# Design review: a nanobody against a Streptomyces nitroreductase family protein

The nanobody covers a patch of strands and connecting loops, bordered by helices, on a Streptomyces protein of the nitroreductase/quinone reductase family (possibly one domain of it). The patch offers exposed backbone, nonpolar side chains and small polar groups. All structures and binding effects described here are computed, and none has been measured.

Target sequence: MLLTYTGRKSGRRITIPVGYFDWEPGTVLASTFAHSTWIPNLRTGPTGRLRIRGRDYEAVPTVIEDHTAITELLGVFADRKSPREAKMVGLPGDRKPTPEELHEAGAPRRFVLFQLQT

Starting nanobody: QVQLVESGGGSVQAGGSLRLSCAASGNTISDYMMGWFRQAPGKEREGVAALVPEYGITYYADSVKGRFTVSLDNAKNTVYLQMNSLKPEDTALYYCAAALFWDGDGWTYLEQYNYWGQGTQVTVSA

The two are predicted to dock like this:
């Protein structure tokens, strides 16, 4: 997807390509790493704009950065997603991850749940 | 799984040109972020260029902007790095890399890339 947000310091509109997963109906899940430069801009700016499969959406972000919440999210992710998708977030694709593996995969990562506005 | 094979390395004089190729097999590169990295002896591996094929978005290190161009040939499942106006400081082992799940802003972040080639040597003499 393409994510457009307003830079905190510059006030400029910035567009970046970001990988995502379909999640609950009307939502998408994005992931990045703990040193992401765009996550802080989602807390202080207007709603993000997403371009997904050629369509534009206003989206309400929920940043997921608590390590317990991330570990729980990855547990749900592993149950819902394919082996290939599990590997995308640093999980084993061929078996159920252990609690230690969920914690380790989540430690360098941050997640954002975007609720799409129709 | 994707396998990456680099080619096109060699020795050239300063001011010369080379084109590196990264042939991918297994999966189409349009689903990935593709990166070029380099490592000089005794230095850390650094980002050179990246391409997000889905959107045609490119990134370049400041040290190579205006001299290097990343491009793609979907029919050949191949990414190219055109290197012009080569300098002795461009001497390095050059790697191709592919990321399954990507943040374009973090294109220099090595941990994003799941698949790596073995590298091709570029040597630029004064």
């Amino acid at each position: 997807m393409l994510l457009t947000y307003t830079g905190r310091k510059s006030g400029r509109r910035i567009t970046i390509p970001v990988g995502y997963f379909d999640w609950e109906p009307g939502t998408v899940l994005a992931s990045t790493f703990a040193h992401s430069t765009w996550i802080p801009n989602l807390r202080t700016g207007p709603t993000g704009r997403l371009r997904i499969r050629g369509r534009d959406y206003e989206a309400v972000p929920t940043v997921i950065e608590d390590h317990t919440a991330i570990t729980e999210l990855l547990g749900v992710f592993a149950d819902r997603k394919s082996p290939r998708e599990a590997k995308m977030v640093g999980l084993p694709g061929d078996r159920k991850p252990t609690p230690e593996e969920l914690h380790e995969a989540g430690a360098p990562r941050r997640f954002v749940l975007f609720q799409l506005q129709t | 799984q994707v396998q990456l094979v680099e080619s096109g390395g060699g020795s050239v004089q300063a001011g010369g040109s080379l084109r590196l190729s990264c042939a991918a097999s297994g999966n189409t590169i349009s689903d990935y972020m593709m990166g070029w990295f380099r490592q000089a002896p005794g230095k850390e591996r650094e980002g050179v260029a990246a391409l997000v094929p889905e959107y045609g978005i490119t990134y370049y290190a400041d040290s190579v902007k205006g001299r290097f161009t990343v491009s793609l040939d979907n029919a050949k499942n191949t990414v190219y790095l055109q290197m012009n106006s080569l300098k002795p400081e461009d001497t390095a082992l050059y790697y191709c890399a592919a990321a399954l799940f990507w943040d374009g802003d973090g294109w220099t972040y090595l941990e994003q890339y799941n698949y790596w080639g073995q590298g091709t040597q570029v040597t630029v003499s004064a």

Numbering runs sequentially along each chain and follows no antibody scheme. At the start, the binder's CDR2 loop rests against target Met1, Leu2 and Pro17. Its CDR3 forms backbone hydrogen bonds with target Pro17 and Gly19 and extends to Phe33, Trp38 and Met88. Each round mutates the best binder so far, called the parent, and is compared with it.

## Round 1

Four CDR3 mutations, tryptophan 102 to phenylalanine, glycine 104 to isoleucine, tyrosine 109 to serine and glutamate 111 to lysine, are predicted to be strongly deleterious. No reliable binding arrangement emerges. In the parent, binder Trp102 and Gly104 pair with the backbone of target Gly19 and Pro17. A branched side chain at 104 may disrupt that pairing, though any of the four could be responsible.

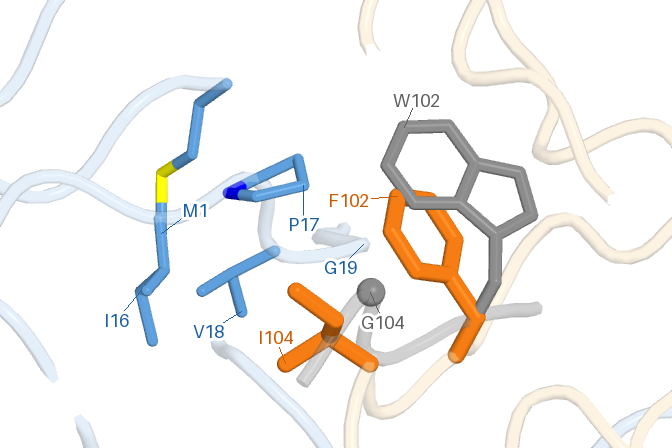
Tryptophan 102 to phenylalanine and glycine 104 to isoleucine near target Pro17 and Gly19, with old side chains gray, new ones orange and target residues blue. Only one of the repeated predictions is pictured each time, with dashes for its possible hydrogen bonds; the description keeps to bonds found in a majority of the models.

## Round 2

Tyrosine 59 to phenylalanine, in CDR2, is predicted to be neutral. The tyrosine only grazes target Pro17, and the phenylalanine sits more fully against it. Neither the hydroxyl nor the closer contact seems to matter much, and the parent stays.

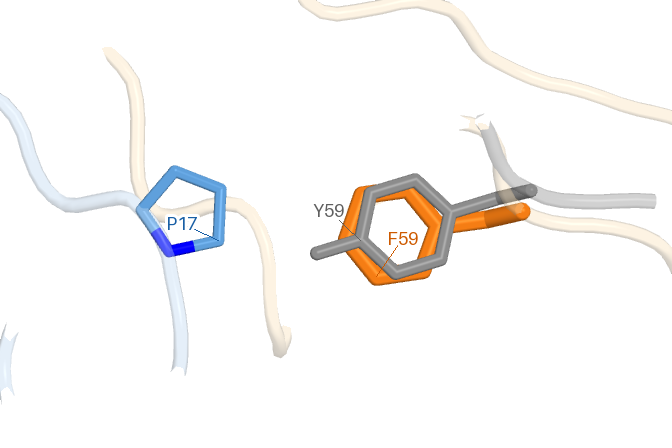
Tyrosine 59 to phenylalanine beside target Pro17.

## Round 3

With tyrosine 55 to leucine in CDR2 and aspartate 103 to proline in CDR3, the modelled interface deteriorates sharply. Binder Leu55 still touches target Pro17 but loses Met1 and Leu2. Binder Pro103 has backbone hydrogen bonds to target Thr32 and Trp38, but no carboxylate to offer them. Either loss could be costly, and both mutations are dropped.

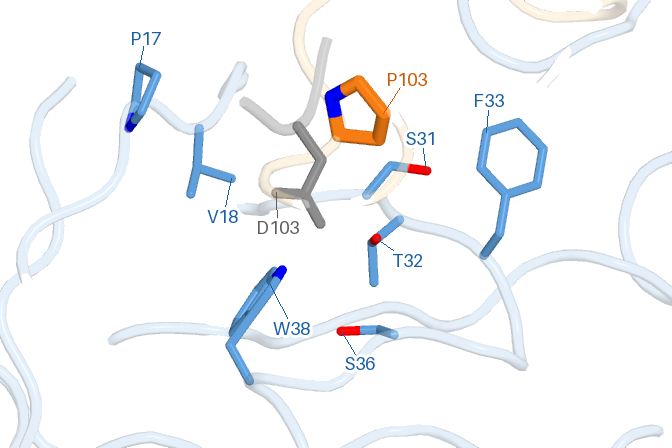
Aspartate 103 to proline near target Thr32, Phe33 and Trp38.

## Round 4

Threonine 28 to aspartate in CDR1, with leucine 100 to valine in CDR3, is predicted to bind worse. Binder position 28 has no lasting target contact in either form. The shorter Val100 still meets target Met88, but its neighbor Phe101 no longer does, which may explain the decline. The parent is retained.

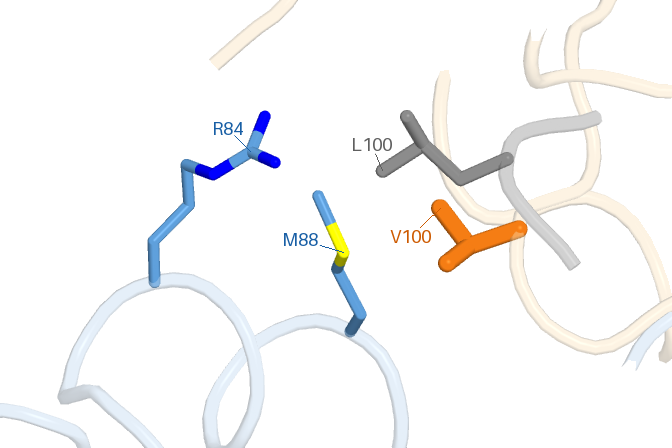
Leucine 100 to valine near target Arg84 and Met88.

## Round 5

Tyrosine 55 to methionine plus tyrosine 109 to histidine is expected to give a much weaker binder. Binder Met55 keeps the nonpolar contacts but loses the hydrogen bond to the backbone of target Met1. Binder His109 leaves target Phe33 and hydrogen-bonds to His35, as does binder Glu111. The new bonds apparently cannot make up for replacing both tyrosines.

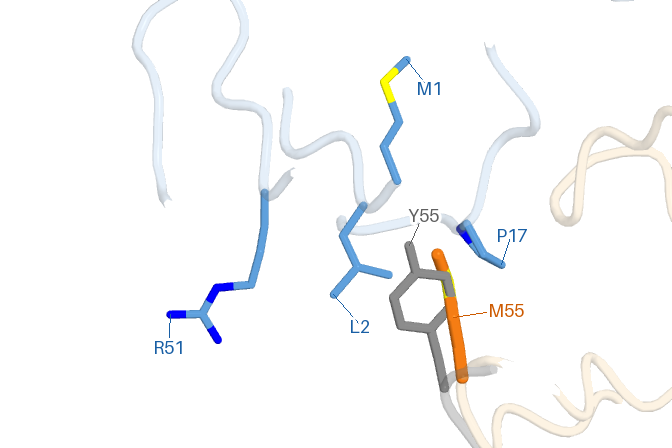
Tyrosine 55 to methionine beside target Met1, Leu2 and Pro17.

## Round 6

The combination of tyrosine 32 to aspartate, tyrosine 59 to methionine, phenylalanine 101 to tyrosine and aspartate 103 to threonine is computed to be unfavorable. Binder Tyr101 adds hydrogen bonds to the backbone of target Gly19 and Ser31, while binder Thr103 loses those that aspartate made to target Thr32 and Trp38. The other two positions were marginal contacts. The set is rejected, with the individual effects unresolved.

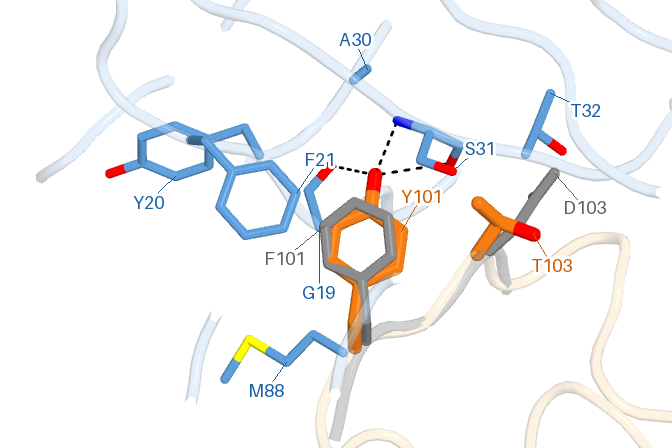
Phenylalanine 101 to tyrosine and aspartate 103 to threonine near target Gly19, Ser31 and Thr32.

## Round 7

Tyrosine 55 to phenylalanine leaves predicted binding about the same. The ring still lies against target Met1, Leu2 and Pro17, while the hydrogen bond to Met1 disappears with the hydroxyl. That bond therefore seems dispensable. The parent keeps its tyrosine.

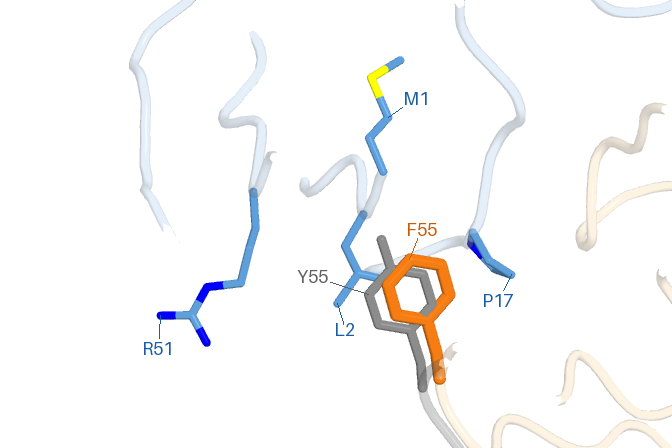
Tyrosine 55 to phenylalanine beside target Met1, Leu2 and Pro17.

## Round 8

Phenylalanine 101 to tyrosine, on its own, is predicted to be beneficial. The ring stays among target Gly19, Phe21, Ser31 and Met88, although contact with Tyr20 fades. The added hydroxyl bonds to the backbone of Gly19 and Ser31, plausibly satisfying polar groups that phenylalanine merely covered. This variant becomes the parent, and it suggests that the loss in round 6 came from the accompanying mutations.

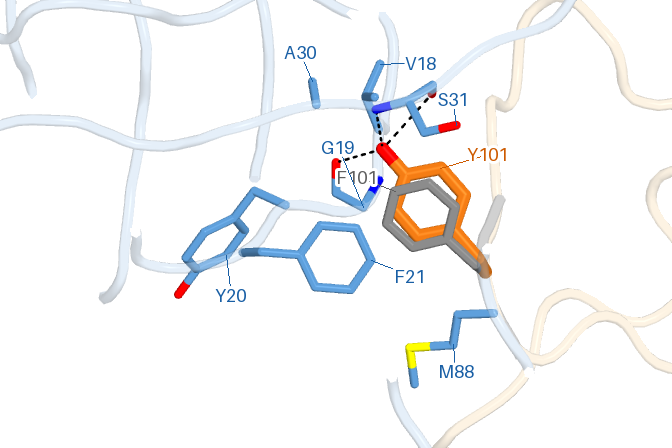
Phenylalanine 101 to tyrosine among target Gly19, Phe21, Ser31 and Met88.

## Round 9

A variant carrying glutamate 54 to glycine, leucine 100 to valine, tyrosine 101 to leucine and leucine 110 to proline is predicted to bind far worse. Binder Leu101 touches the same target residues as tyrosine but cannot make its hydrogen bonds. Binder position 100 shifts from target Lys87 to Met88. Positions 54 and 110 stay off the target, though glycine and proline could reshape their loops. Nothing is kept.

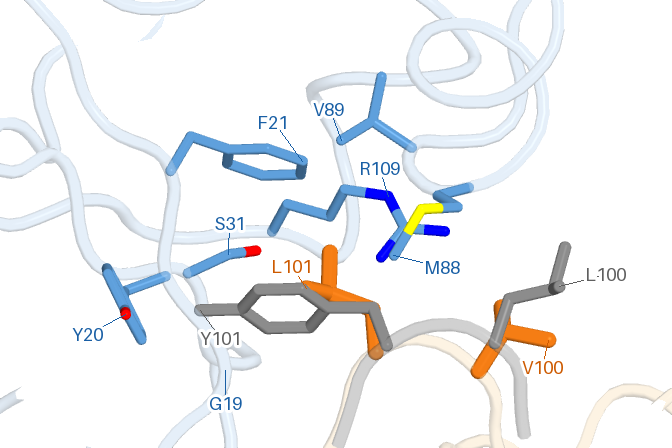
Tyrosine 101 to leucine and leucine 100 to valine near target Gly19, Phe21, Ser31 and Met88.

## Round 10

Tyrosine 55 to leucine, tyrosine 59 to isoleucine, tyrosine 101 to arginine and glutamate 111 to lysine are together computed to be highly unfavorable. Binder Arg101 trades the bonds to target Gly19 and Ser31 for one to the Tyr20 backbone, and brings a charge into largely nonpolar surroundings. Binder Leu55 loses target Met1, and binder Lys111 leaves target Phe33. The damage may be shared, and the parent stands.

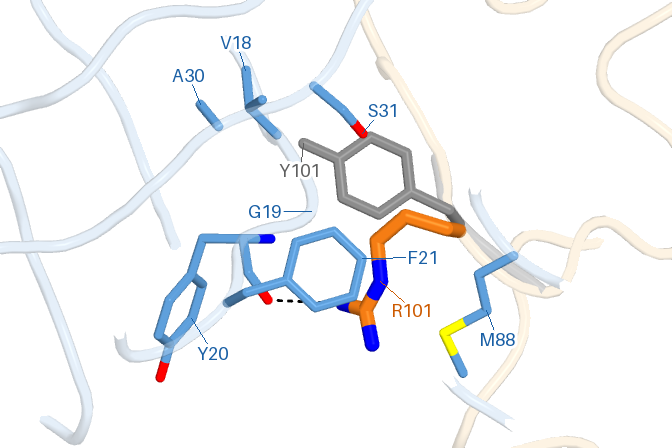
Tyrosine 101 to arginine near target Gly19, Tyr20, Phe21 and Met88.

## Round 11

With glycine 106 to isoleucine and threonine 108 to aspartate, both in CDR3, the modelled interface improves. Binder Ile106 lies against target Phe33, His35 and Ser36, where glycine made no stable contact. Binder Asp103 gains a hydrogen bond to target Ser36, and binder Asp105 gains one to the target Thr37 backbone. Since Asp108 stays clear of the target, the isoleucine is the likelier cause, but it is not tested alone. Both mutations enter the parent.

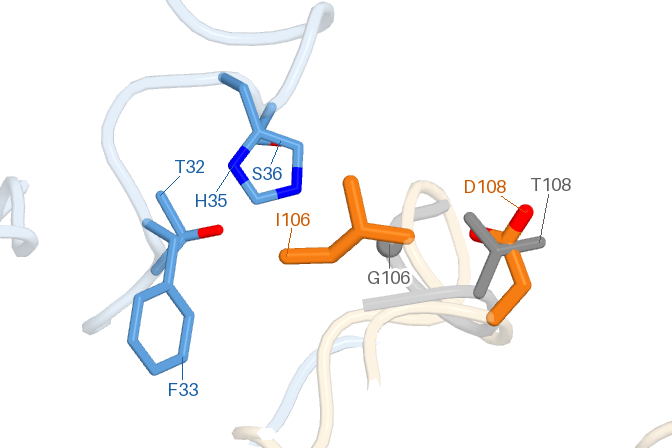
Glycine 106 to isoleucine and threonine 108 to aspartate, with target Phe33, His35 and Ser36.

## Round 12

Aspartate 31 to glycine, tyrosine 32 to asparagine, tyrosine 101 to aspartate and aspartate 103 to threonine are jointly predicted to be very deleterious. Binder Asp101 retains only target Met88. Binder Thr103 bonds to target Thr32 and Trp38 through its backbone and loses Ser36. The two CDR1 mutations remove only faint contacts with target Arg84, so the CDR3 losses probably dominate. The parent is unchanged.

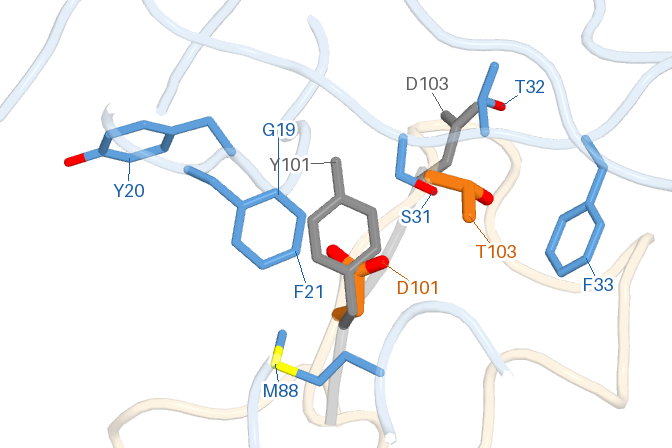
Aspartate 103 to threonine and tyrosine 101 to aspartate near target Gly19, Ser31, Thr32 and Met88.

## Round 13

Tyrosine 109 to phenylalanine with tyrosine 115 to isoleucine, both in CDR3, is predicted to be neutral. Binder Phe109 preserves the contacts with target Phe33 and His35, so the ring appears sufficient there. Binder Ile115 gives up a hydrogen bond to target Lys87 without evident net cost. Neither is adopted.

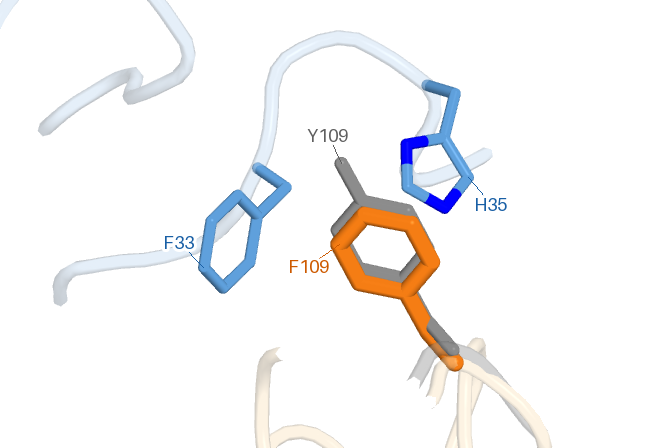
Tyrosine 109 to phenylalanine beside target Phe33 and His35.

## Round 14

Aspartate 103 to phenylalanine and tyrosine 109 to glutamate are expected to make a far weaker binder. The model finds no convincing placement, so the new contacts are unknown. A bulky ring cannot reproduce the aspartate's hydrogen bonds to target Thr32, Ser36 and Trp38, and a carboxylate seems a poor partner for target Phe33. The pair is discarded.

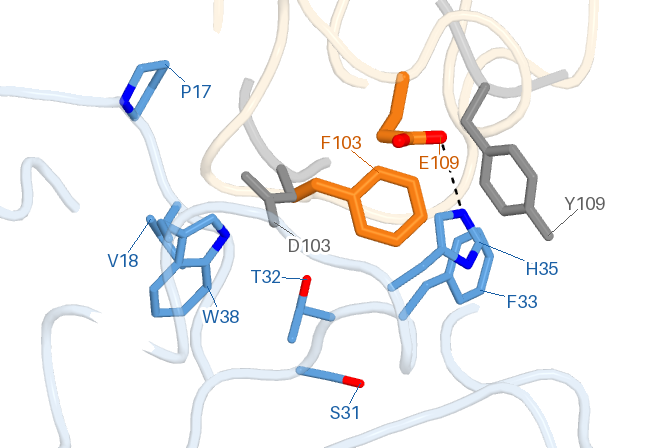
Aspartate 103 to phenylalanine and tyrosine 109 to glutamate near target Thr32, Phe33, His35 and Trp38.

## Round 15

Isoleucine 57 to tyrosine in CDR2, with tyrosine 101 to aspartate, is predicted to bind much worse. Again no dependable complex forms. Aspartate at binder position 101 removes the ring and may bury a charge, while the larger residue at 57 could crowd target Pro17. The parent carries on.

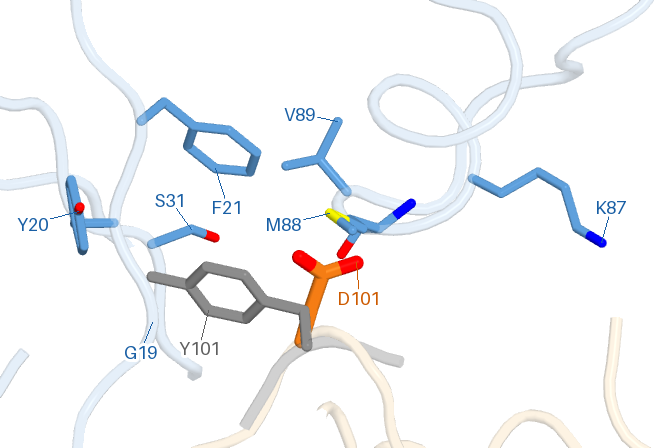
Tyrosine 101 to aspartate, overlaid on the parent's pose, near target Gly19, Phe21, Ser31 and Met88.

## Round 16

Tyrosine 55 to methionine, alone, is computed to be unfavorable. The methionine reaches target Met1, Leu2 and Pro17 but makes no hydrogen bond, and binder Val52 slips off Pro17. Phenylalanine lacked the same bond without penalty in round 7, so the loss of the flat, rigid ring is the more plausible cause. Tyrosine stays.

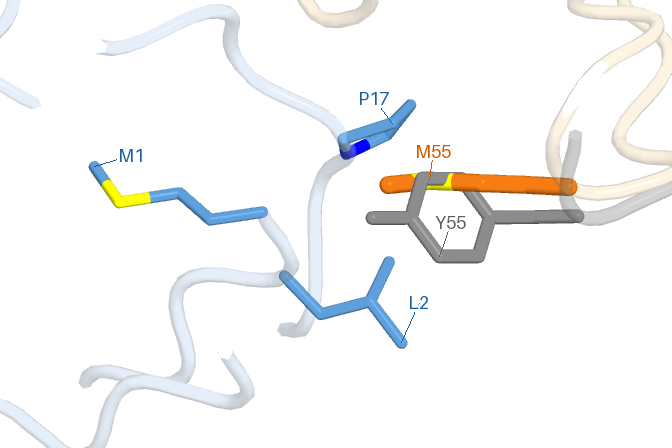
Tyrosine 55 to methionine against target Met1, Leu2 and Pro17.

## Round 17

Threonine 28 to aspartate, leucine 100 to glutamate, tryptophan 102 to tyrosine and asparagine 114 to aspartate are together predicted to bind better. Binder Glu100 stays against target Met88 and adds a salt bridge to Arg84. Binder Tyr102 keeps the contact with target Pro17 and the backbone bond to Gly19. Neither new aspartate holds a target contact. The salt bridge is an attractive explanation, though no variant isolates it, and all four mutations are kept.

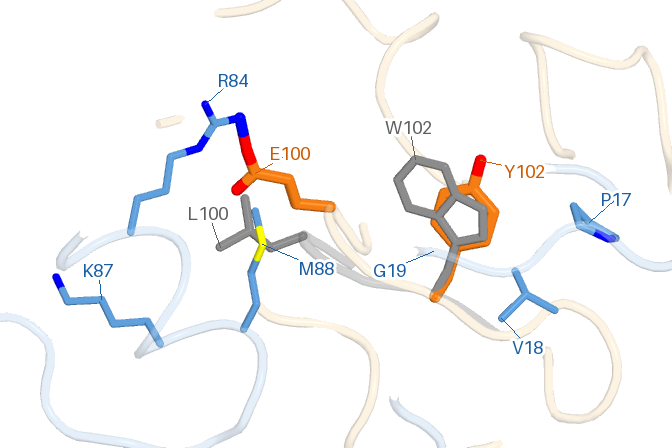
Tryptophan 102 to tyrosine and leucine 100 to glutamate near target Pro17, Gly19, Arg84 and Met88.

## The resulting design

The best design overall comes from round 17 and includes the mutations of rounds 8 and 11. It is predicted to bind far better than the starting nanobody, with a confidently modelled interface.

Final nanobody: QVQLVESGGGSVQAGGSLRLSCAASGNDISDYMMGWFRQAPGKEREGVAALVPEYGITYYADSVKGRFTVSLDNAKNTVYLQMNSLKPEDTALYYCAAAEYYDGDIWDYLEQYDYWGQGTQVTVSA

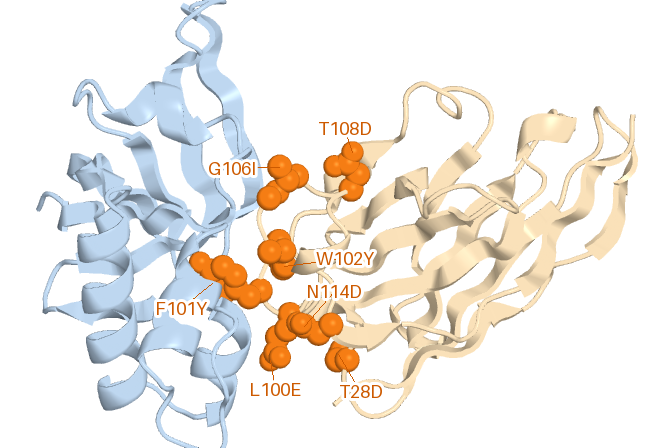
The final complex, with the target pale blue, the binder pale orange and side chains that differ from the start shown as orange spheres.

## What this target wants from a binder

The predictions favor a CDR3 that pairs its backbone with target Pro17 and Gly19, through an aromatic residue at binder position 102 and glycine at 104. The clearest side-chain preference is tyrosine at 101, whose ring meets target Phe21 and Met88 while its hydroxyl bonds to the backbone of Gly19 and Ser31.

Binder Asp103 and Asp105 supply the hydrogen bonds to target Thr32, Ser36, Thr37 and Trp38. Around target Phe33 and His35, the models favor isoleucine at binder position 106 and tyrosine or phenylalanine at 109. Glutamate at binder position 100 complements target Arg84. Support for these choices comes from contacts and combined mutations, so it is less direct.

In CDR2, the predictions favor an aromatic ring at 55, with or without a hydroxyl, alongside Val52 and Ile57 on target Pro17. They argue against methionine at 55 and, less directly, against leucine there, a nonaromatic residue at 101 or 109, bulk at 104 and any of the tested replacements for Asp103.